# Minibinder design against a CobB/CobQ-like glutamine amidotransferase domain

The target is a CobB/CobQ-like glutamine amidotransferase domain-containing protein from Bacillota.

Target sequence: MGTGIKIEVLYGEFANLFGELQNVNYLKSCIPDAEVIYTGLHDKPAFADGGADFVYMGSMTENQQELAIEALMPYKEELAAQIDAGTVFLFTGNAMEIMEMYIENEDGSKITGLGFFDTYAKRDMMHRYNSLILGKYEDIKLVGFKAQFSHSYGDNSNSYFYDVIRGDGLHPGVQTEGLKRNNFFGTYTVGPFLVLNPLFVKYLMTLLGIKEPKLAYEEVIMKAYRQRLSEFEDEKLRYE

Starting minibinder: GRWTVEEITEFTFDFSKEHGFSLMNEIRFYAALAQLGAENAIEIAQEAYRRAAERHPGDDDATADDVIDQLEREIEARQ

Computed backbone of the complex, before any changes:
């Protein structure tokens, strides 16, 4: 039933901070006949020819973000076309920032992003932000972790991903997290995001056309999810 | 051998509860093990814990931070 589903991993040779490629491994386990395509920095992306159903990019170093932007900029029109067509994208951690207007360094210099969203990122390399986060996308409660040297700013109230129940969204004090357009999902939330949130994996599988999605390792994964969610909802838990 | 998501999830859940890791540190521990991905990652984690526990007797939070720091250094050494 997963025959013909293609999962593209962008720049997995370096965009794997926090073990985020486990997001792909888990999705592949849930869709065992999916093809996983690893696109390197100098390759033409499969999505550019409509060759991907799901496109993933994980967290990377600040210098690597700049390389990724340079590599993707020639395919900006193809990327827009695929988002318009409903292709599913998940960019986690600071991979999300690549889609914004720019990334601002501490000295005020700016790295031009792909410009799909009106937000911008600001780097603060002296202050690593670490926090848990509890959110909600539709009826799905989401749990995760944020570990970042940057935050996103700007008015994007009509294009965020999920509502924050507890923790911080795009930047401290904001109750909206991530960026969303059609089936593009960007989030600072790591941990790995999909492994922590099996119900969201089920949702993604429906977007990929799977009518009755079945989670891999459901007993183990759901046990962990339910226990974690219970703890995330405990008012005594410290998030920072 | 490659570690499956099931194996990492089960190990980190059980290990964290056995050793009193906070929820934040359990998630950080998972992420570090997932990134490390080495065939002997369980042995690496168990040895990291032994060292950390000796350095921080009776301090579960400091022990967990130390374990994660050790795993992160191992990840860096393999890059």
């Amino acid at each position: 039933m997963g025959t013909g589903i293609k999962i593209e991993v962008l720049y997995g040779e370096f965009a794997n901070l926090f073990g985020e490629l486990q997001n792909v491994n888990y999705l592949k386990s849930c869709i065992p006949d999916a093809e996983v395509i690893y696109t390197g920095l100098h390759d033409k992306p499969a999505f550019a020819d409509g060759g991907a159903d799901f496109v993933y990019m994980g967290s990377m170093t600040e210098n690597q973000q700049e390389l990724a932007i340079e590599a993707l900029m020639p395919y900006k029109e193809e990327l827009a076309a695929q988002i318009d067509a409903g292709t599913v994208f998940l960019f986690t951690g600071n991979a999300m920032e690549i889609m914004e207007m720019y990334i601002e360094n501490e000295d005020g210099s700016k790295i031009t992003g792909l410009g799909f969203f009106d937000t911008y990122a600001k780097r603060d390399m002296m202050h690593r932000y670490n926090s848990l986060i509890l959110g909600k996308y539709e009826d799905i409660k989401l749990v995760g972790f944020k570990a970042q040297f940057s935050h996103s700013y700007g008015d994007n109230s009509n294009s965020y991903f999920y509502d924050v129940i507890r923790g911080d969204g795009l930047h401290p004090g904001v109750q909206t997290e991530g960026l969303k357009r059609n089936n593009f999902f960007g989030t600072y939330t790591v941990g790995p995001f999909l492994v922590l949130n099996p119900l969201f994996v089920k949702y993604l599988m429906t977007l990929l056309g799977i009518k009755e999605p079945k989670l891999a390792y459901e007993e183990v994964i759901m046990k962990a999810y339910r226990q974690r969610l219970s703890e995330f909802e405990d008012e005594k838990l410290r998030y920072e | 051998g490659r570690w499956t998501v099931e194996e990492i999830t089960e190990f980190t859940f059980d290990f964290s509860k056995e050793h009193g890791f906070s929820l934040m540190n359990e998630i950080r521990f998972y992420a570090a093990l997932a990134q490390l991905g080495a065939e002997n990652a369980i042995e690496i984690a168990q040895e990291a814990y032994r060292r950390a526990a000796e350095r921080h007797p009776g301090d579960d939070d400091a022990t967990a931070d130390d374990v994660i720091d050790q795993l992160e250094r191992e990840i860096e050494a393999r890059q």

All structures and binding effects described here are predicted by computation and have not been measured.

## Round 1: V5A

The binder substitution V5A is predicted to be severely damaging. V5, in helix 1, rests against the target's Y26, V195 and Y217, and with alanine there is no reliable bound model. The smaller side chain probably leaves this hydrophobic patch underfilled.

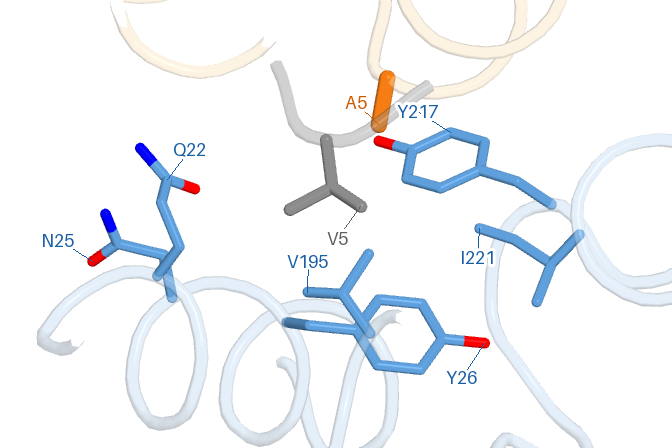
V5A near target Y26, V195 and Y217, with the old side chain in gray, the new one in orange and target residues in blue. In every panel, a dashed line is a polar contact in that particular model; the text counts only contacts that most of the models share.

## Round 2: M24L, I27L, N40D

Together, M24L, I27L and N40D are predicted to be tolerated, and the starting sequence remains the working design. In helix 2, L24 keeps methionine's contacts with target L132 and F145 but misses S131 and E240. L27 stays against target F145, L196 and F232, trading G191 for G144 and R228. Loop position 40 has no lasting target contact in either form. The even result could hide opposing effects.

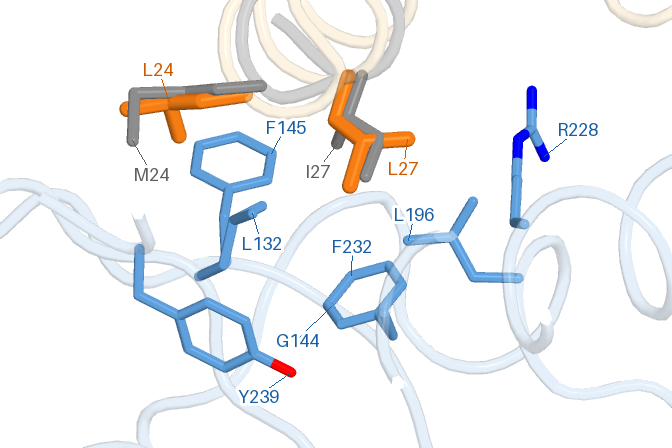
M24L and I27L among target L132, F145, L196 and F232.

## Round 3: Q35M

With Q35M, the modelled interaction gets much weaker. Q35, in helix 2, hydrogen-bonds to the backbone of target F18, and the variant cannot be placed with confidence. Methionine is similar in length but has no hydrogen-bond donor in its side chain, which may suit this loop poorly.

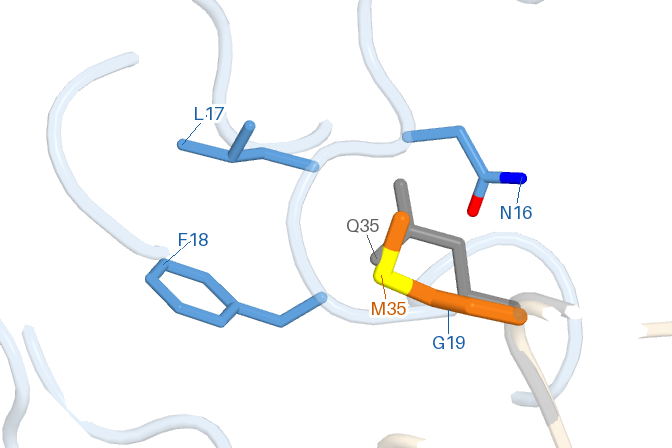
Q35M beside target N16, L17, F18 and G19.

## Round 4: V5P, E6L, L23D

The combination of V5P, E6L and L23D underperforms badly in silico and yields no dependable complex. It alters the V5 patch, removes the glutamate lying against target Y217 and V220, and replaces a helix 2 leucine that touches target R228, E231, F232 and L237. Aspartate could be repelled by E231, but the cost cannot be assigned to any one substitution.

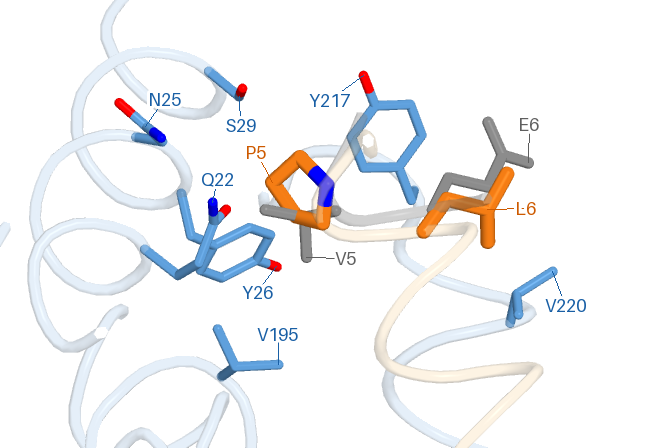
V5P and E6L near target Y26, V195, Y217 and V220.

## Round 5: M24W

The predicted effect of M24W is negative. M24 fits against target S131, L132, F145 and E240, whereas the tryptophan variant has no trustworthy placement. A broad, rigid ring may be unable to follow the path of the flexible methionine.

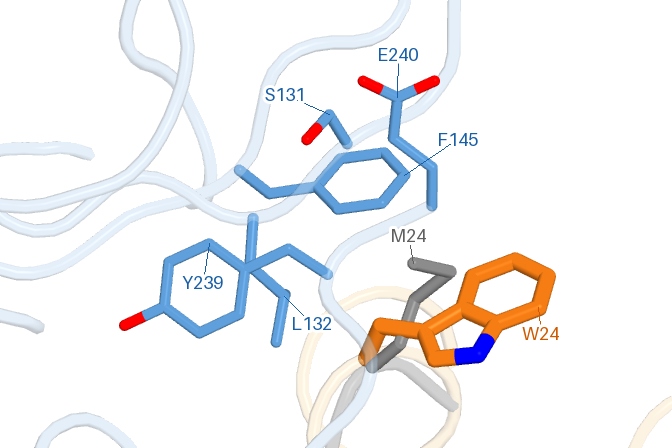
M24W with target S131, L132, F145 and E240.

## Round 6: T9V, L23P, A34S

The variant carrying T9V, L23P and A34S strongly outperforms the working design in silico and replaces it, so all three substitutions carry forward.

In helix 1, T9 touches target V220 and I221, and V9 keeps the V220 contact with a fully nonpolar side chain of similar shape. P23 retains target E231 and L237 while giving up R228 and F232. It lies near the start of helix 2, where proline is often well accommodated. Further along that helix, A34S shifts contact from target Q22 to G19.

No expansion of contacts accounts for the gain. A better hydrophobic match or a stiffer helix start might, but neither is tested alone.

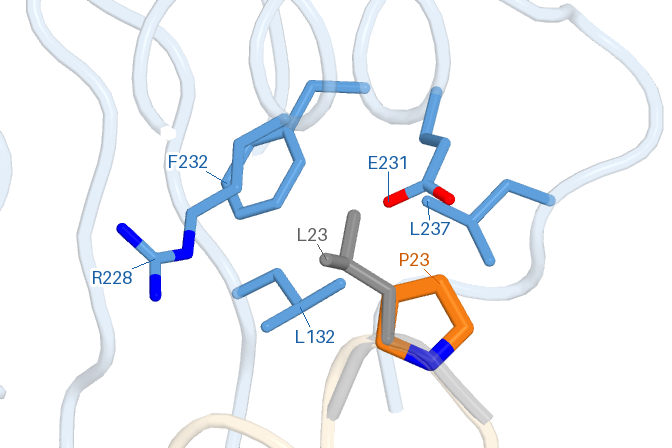
L23P near target R228, E231, F232 and L237.

## Round 7: M24L

On its own, M24L makes the modelled interaction far weaker. Leucine again touches target L132 and F145 without reaching S131 or E240, suggesting that methionine's long, unbranched chain matters. The tolerance seen in round 2 may have depended on the accompanying substitutions or the earlier background.

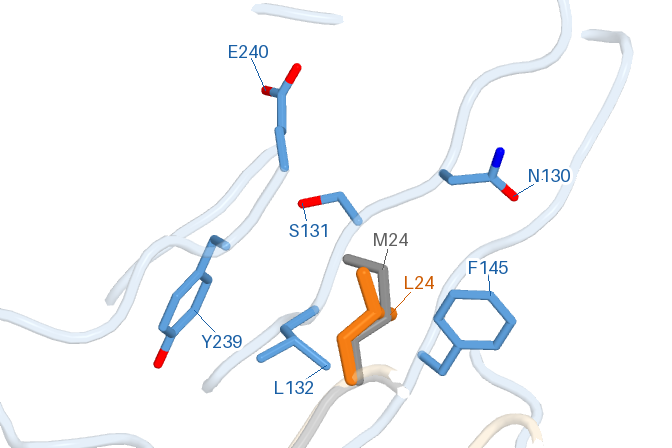
M24L beside target S131, L132, F145 and E240.

## Round 8: S34T

S34T is predicted to be damaging. Threonine keeps serine's contact with target G19 and adds Q22, while binder Q35 gains packing against target F18. These additions do not explain the decline. Possibly a β-branched side chain sits less comfortably in this part of the helix.

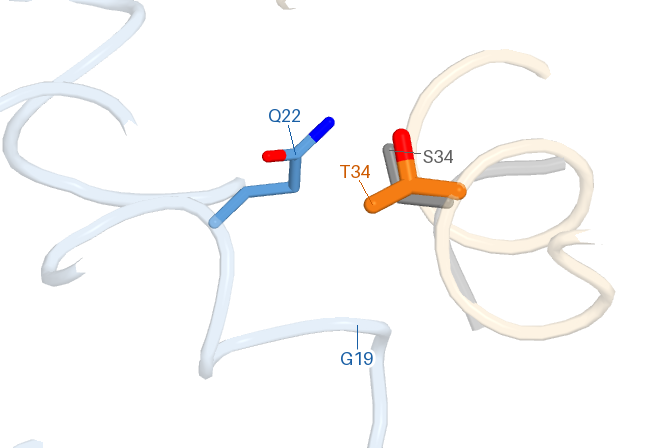
S34T next to target G19 and Q22.

## Round 9: K17V, P23E, Q35K

Combining K17V, P23E and Q35K has a strongly negative predicted effect, and the binding mode becomes uncertain. Valine cannot form the salt bridge that K17, in helix 1, makes with target E231, and E23 would bring a like charge near that same glutamate. Lysine also replaces the glutamine that touches target L17 and bonds to the F18 backbone. Any of these could contribute.

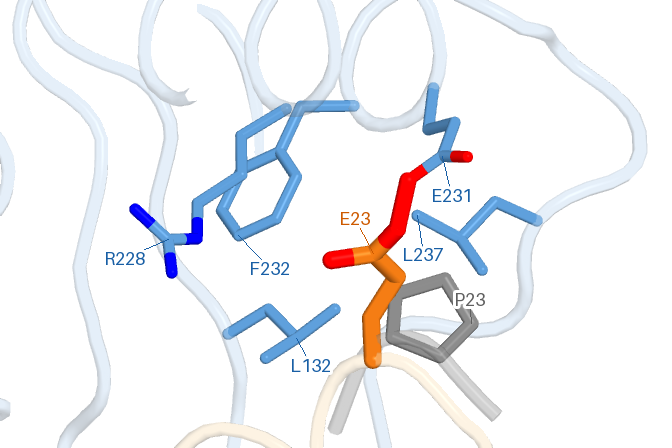
P23E near target R228, E231 and L237.

## Round 10: F13G, E26D, R28H

The modelled interaction is about unchanged by F13G, E26D and R28H together, and the working design stays as it is. Glycine gives up the helix 1 contacts of F13 with target K223 and Q227. In helix 2, D26 preserves the salt bridge to target R228 without lying close to E231, and H28 touches target F145 as arginine does.

Neighbouring contacts also shift: binder A31 gains target F145, for example, while binder M24 loses it. The F13 ring appears dispensable, at least in this combination.

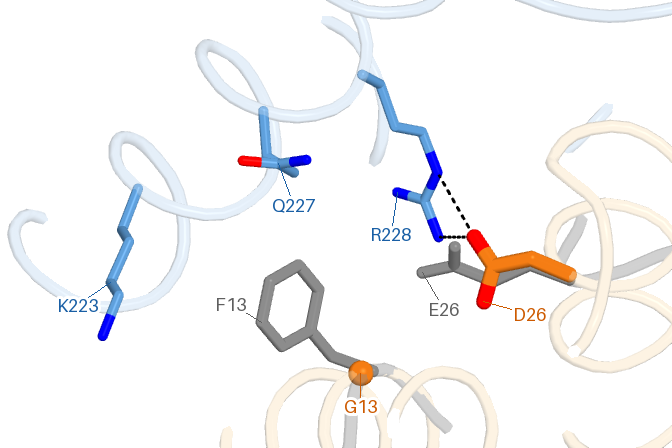
F13G and E26D with target K223, Q227 and R228.

## Round 11: K17F

A large negative effect is predicted for K17F. The salt bridge to target E231 disappears, and phenylalanine finds no stable contact in its place. Binder S34 and Q35 also lose their packing against target G19 and L17, respectively. The charge pair may help hold the whole binder in position.

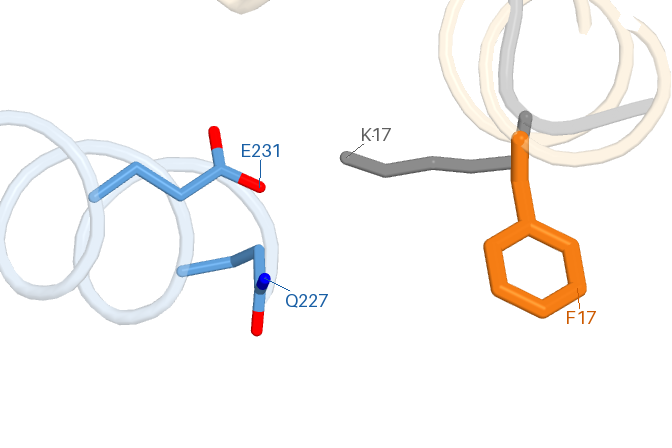
K17F near target Q227 and E231.

## Round 12: E26D

E26D alone underperforms the working design in silico. Aspartate still pairs with target R228 and avoids glutamate's proximity to the like-charged E231, so the contacts offer no clear reason. Its shorter reach or lower helix propensity may carry a cost that the other substitutions offset in round 10.

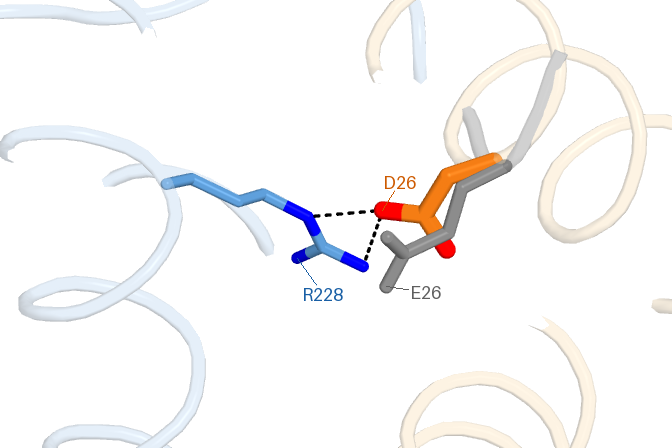
E26D facing target R228.

## Round 13: K17P

The modelled interaction weakens sharply with K17P, and no credible bound arrangement emerges. Proline removes the charge that pairs with target E231 and may also distort helix 1. Since phenylalanine is similarly costly here, the missing salt bridge is the simplest shared explanation.

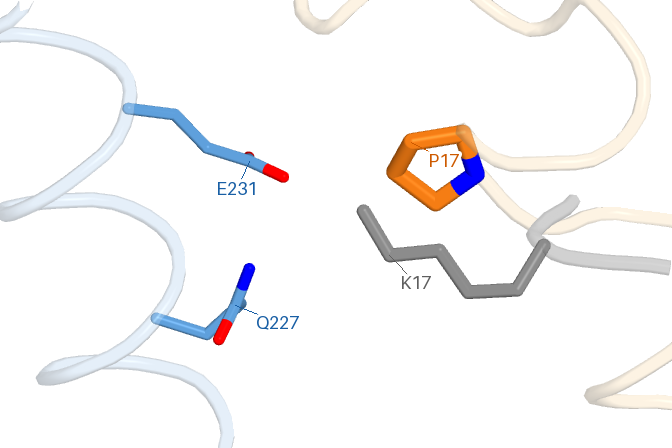
K17P laid onto the earlier design's pose, near target Q227 and E231.

## Round 14: Q35R

Q35R is predicted to be tolerated, with no clear gain, and is not carried forward. Glutamine touches target L17 and hydrogen-bonds to the F18 backbone. Arginine bonds to the L17 backbone instead and lies along L17, F18 and G19. The comparison with methionine suggests that this loop prefers a polar neighbour able to donate hydrogen bonds.

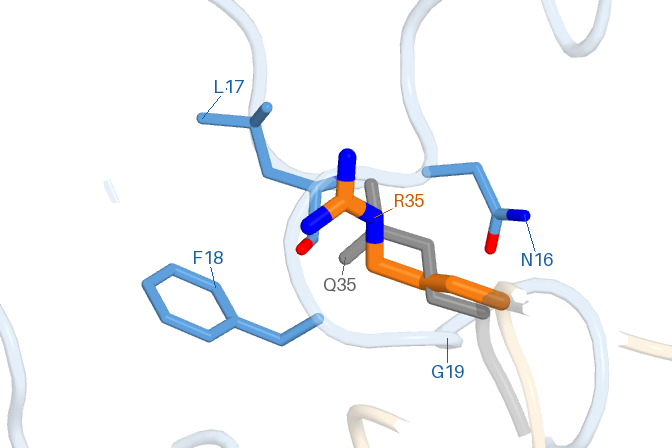
Q35R along target L17, F18 and G19.

## Round 15: A31Q

A31Q is predicted to be advantageous, and the variant becomes the working design. Alanine at this helix 2 position touches target F18, while glutamine also extends to G191, plausibly filling spare room between the target's loops.

Nearby, binder S34 moves from target G19 to Q22, and binder Q35 loses both its packing on target L17 and its bond to the F18 backbone. That hydrogen bond therefore seems unnecessary once Q31 is present.

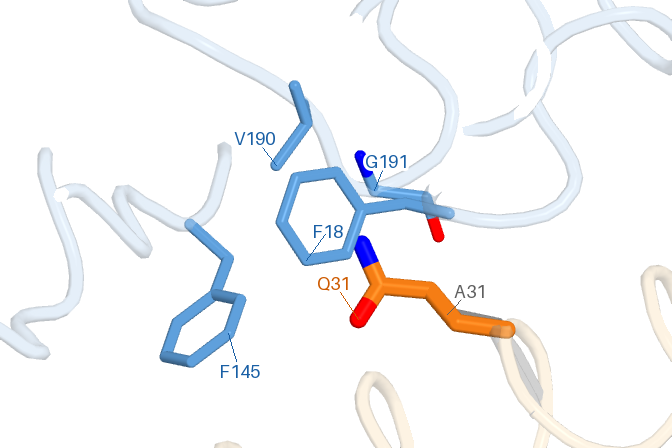
A31Q among target F18, F145, V190 and G191.

## Round 16: I27L

With I27L alone, the modelled interaction gets weaker. Both isomers touch target F145, L196 and F232, but leucine exchanges G191 for R228. Binder Q31 and Q35 gain contacts with target F145 and F18, respectively, and binder S34 loses target Q22. Isoleucine's branching seems to fit this pocket better, although leucine is tolerated in the round 2 combination.

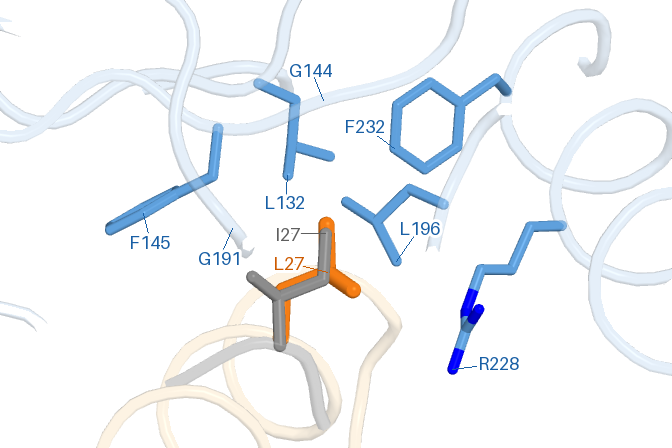
I27L among target F145, G191, L196, R228 and F232.

## Round 17: V5I, F13L, M24L

V5I, F13L and M24L are jointly predicted to be highly damaging. I5 keeps target N25, Y26 and Y217 but loses V195. L13 holds on to target A224 while losing K223 and Q227, and L24 again falls short of S131 and E240. Binder V9 also parts from target I221, and the salt bridge from binder K17 to target E231 breaks.

M24L is costly alone in round 7, so this result does not show whether the other substitutions are harmful.

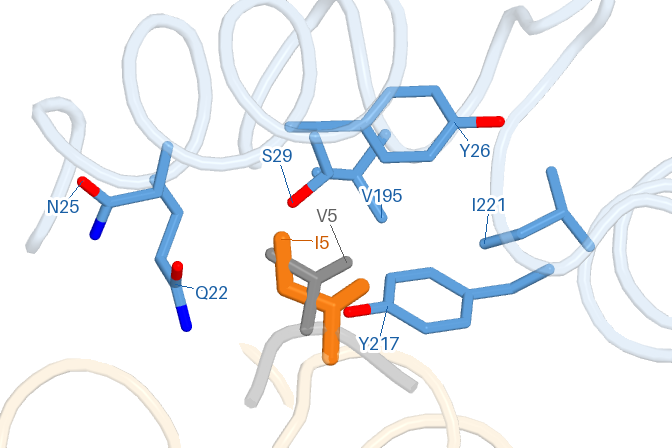
V5I near target N25, Y26, V195 and Y217.

## Round 18: M24L, Q31A, Q35R

The set M24L, Q31A and Q35R underperforms by a wide margin in silico. L24 loses target S131 and E240, and returning to A31 gives up target G191. R35 packs against target L17, which Q35 only grazes, but forms no backbone hydrogen bond. The outcome agrees with the earlier single substitutions, which favor M24 and Q31.

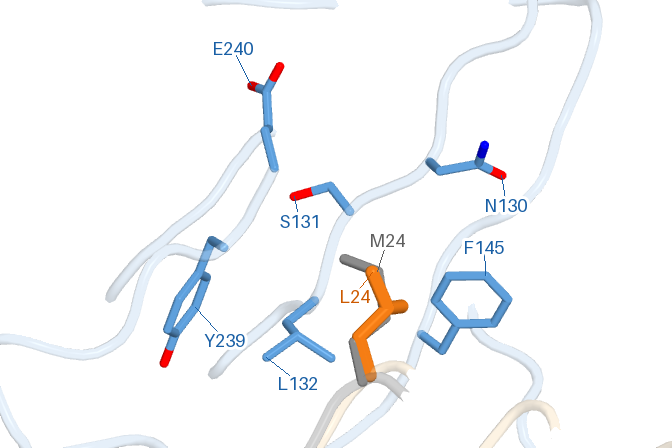
M24L near target S131, L132, F145 and E240.

## Final design

The best design overall comes from round 15 and carries T9V, L23P, A31Q and A34S. It far outperforms the starting sequence in silico, and its interface is modelled with confidence.

Final sequence: GRWTVEEIVEFTFDFSKEHGFSPMNEIRFYQALSQLGAENAIEIAQEAYRRAAERHPGDDDATADDVIDQLEREIEARQ

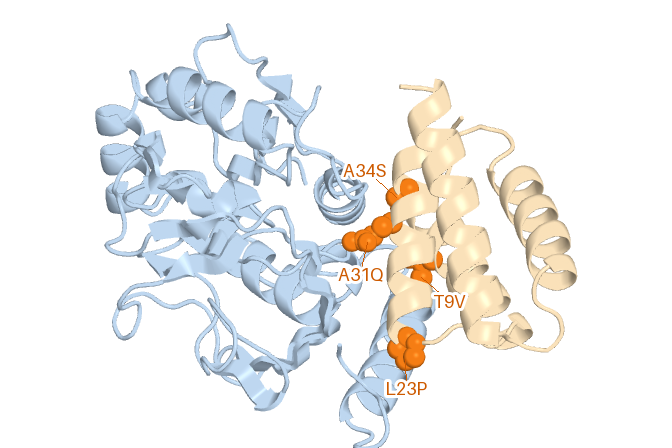
The final complex, with the target in pale blue, the binder in pale orange and side chains that differ from the start as orange spheres.

## What the target wants from a binder

The predictions favor closely fitted hydrophobic side chains on both binder helices. Valine at position 5 covers target Y26, V195 and Y217, and alanine is a poor replacement. Methionine at 24 reaches from target L132 and F145 to S131 and E240, with both leucine and tryptophan faring worse as single substitutions. Isoleucine at 27 is preferred to leucine against target F145, L196 and F232.

Charge pairing is also favored. Binder K17 pairs with target E231, and every variant that replaces it suffers heavily. Binder E26 pairs with target R228 and does better than aspartate in a direct comparison.

Beside the target's F18 loop, the models prefer glutamine to alanine at binder position 31 and serine to threonine at 34. Position 35 accepts glutamine or arginine, while methionine is best avoided. V9, P23 and S34 bring the largest predicted gain, but only as a set, and the variants that put an acidic residue at 23, near target E231, both do badly alongside other substitutions.

Overall, the predictions favor preserving side-chain shape and reach as well as chemistry, since even conservative swaps such as M24L, I27L and E26D weaken the modelled interaction when made alone.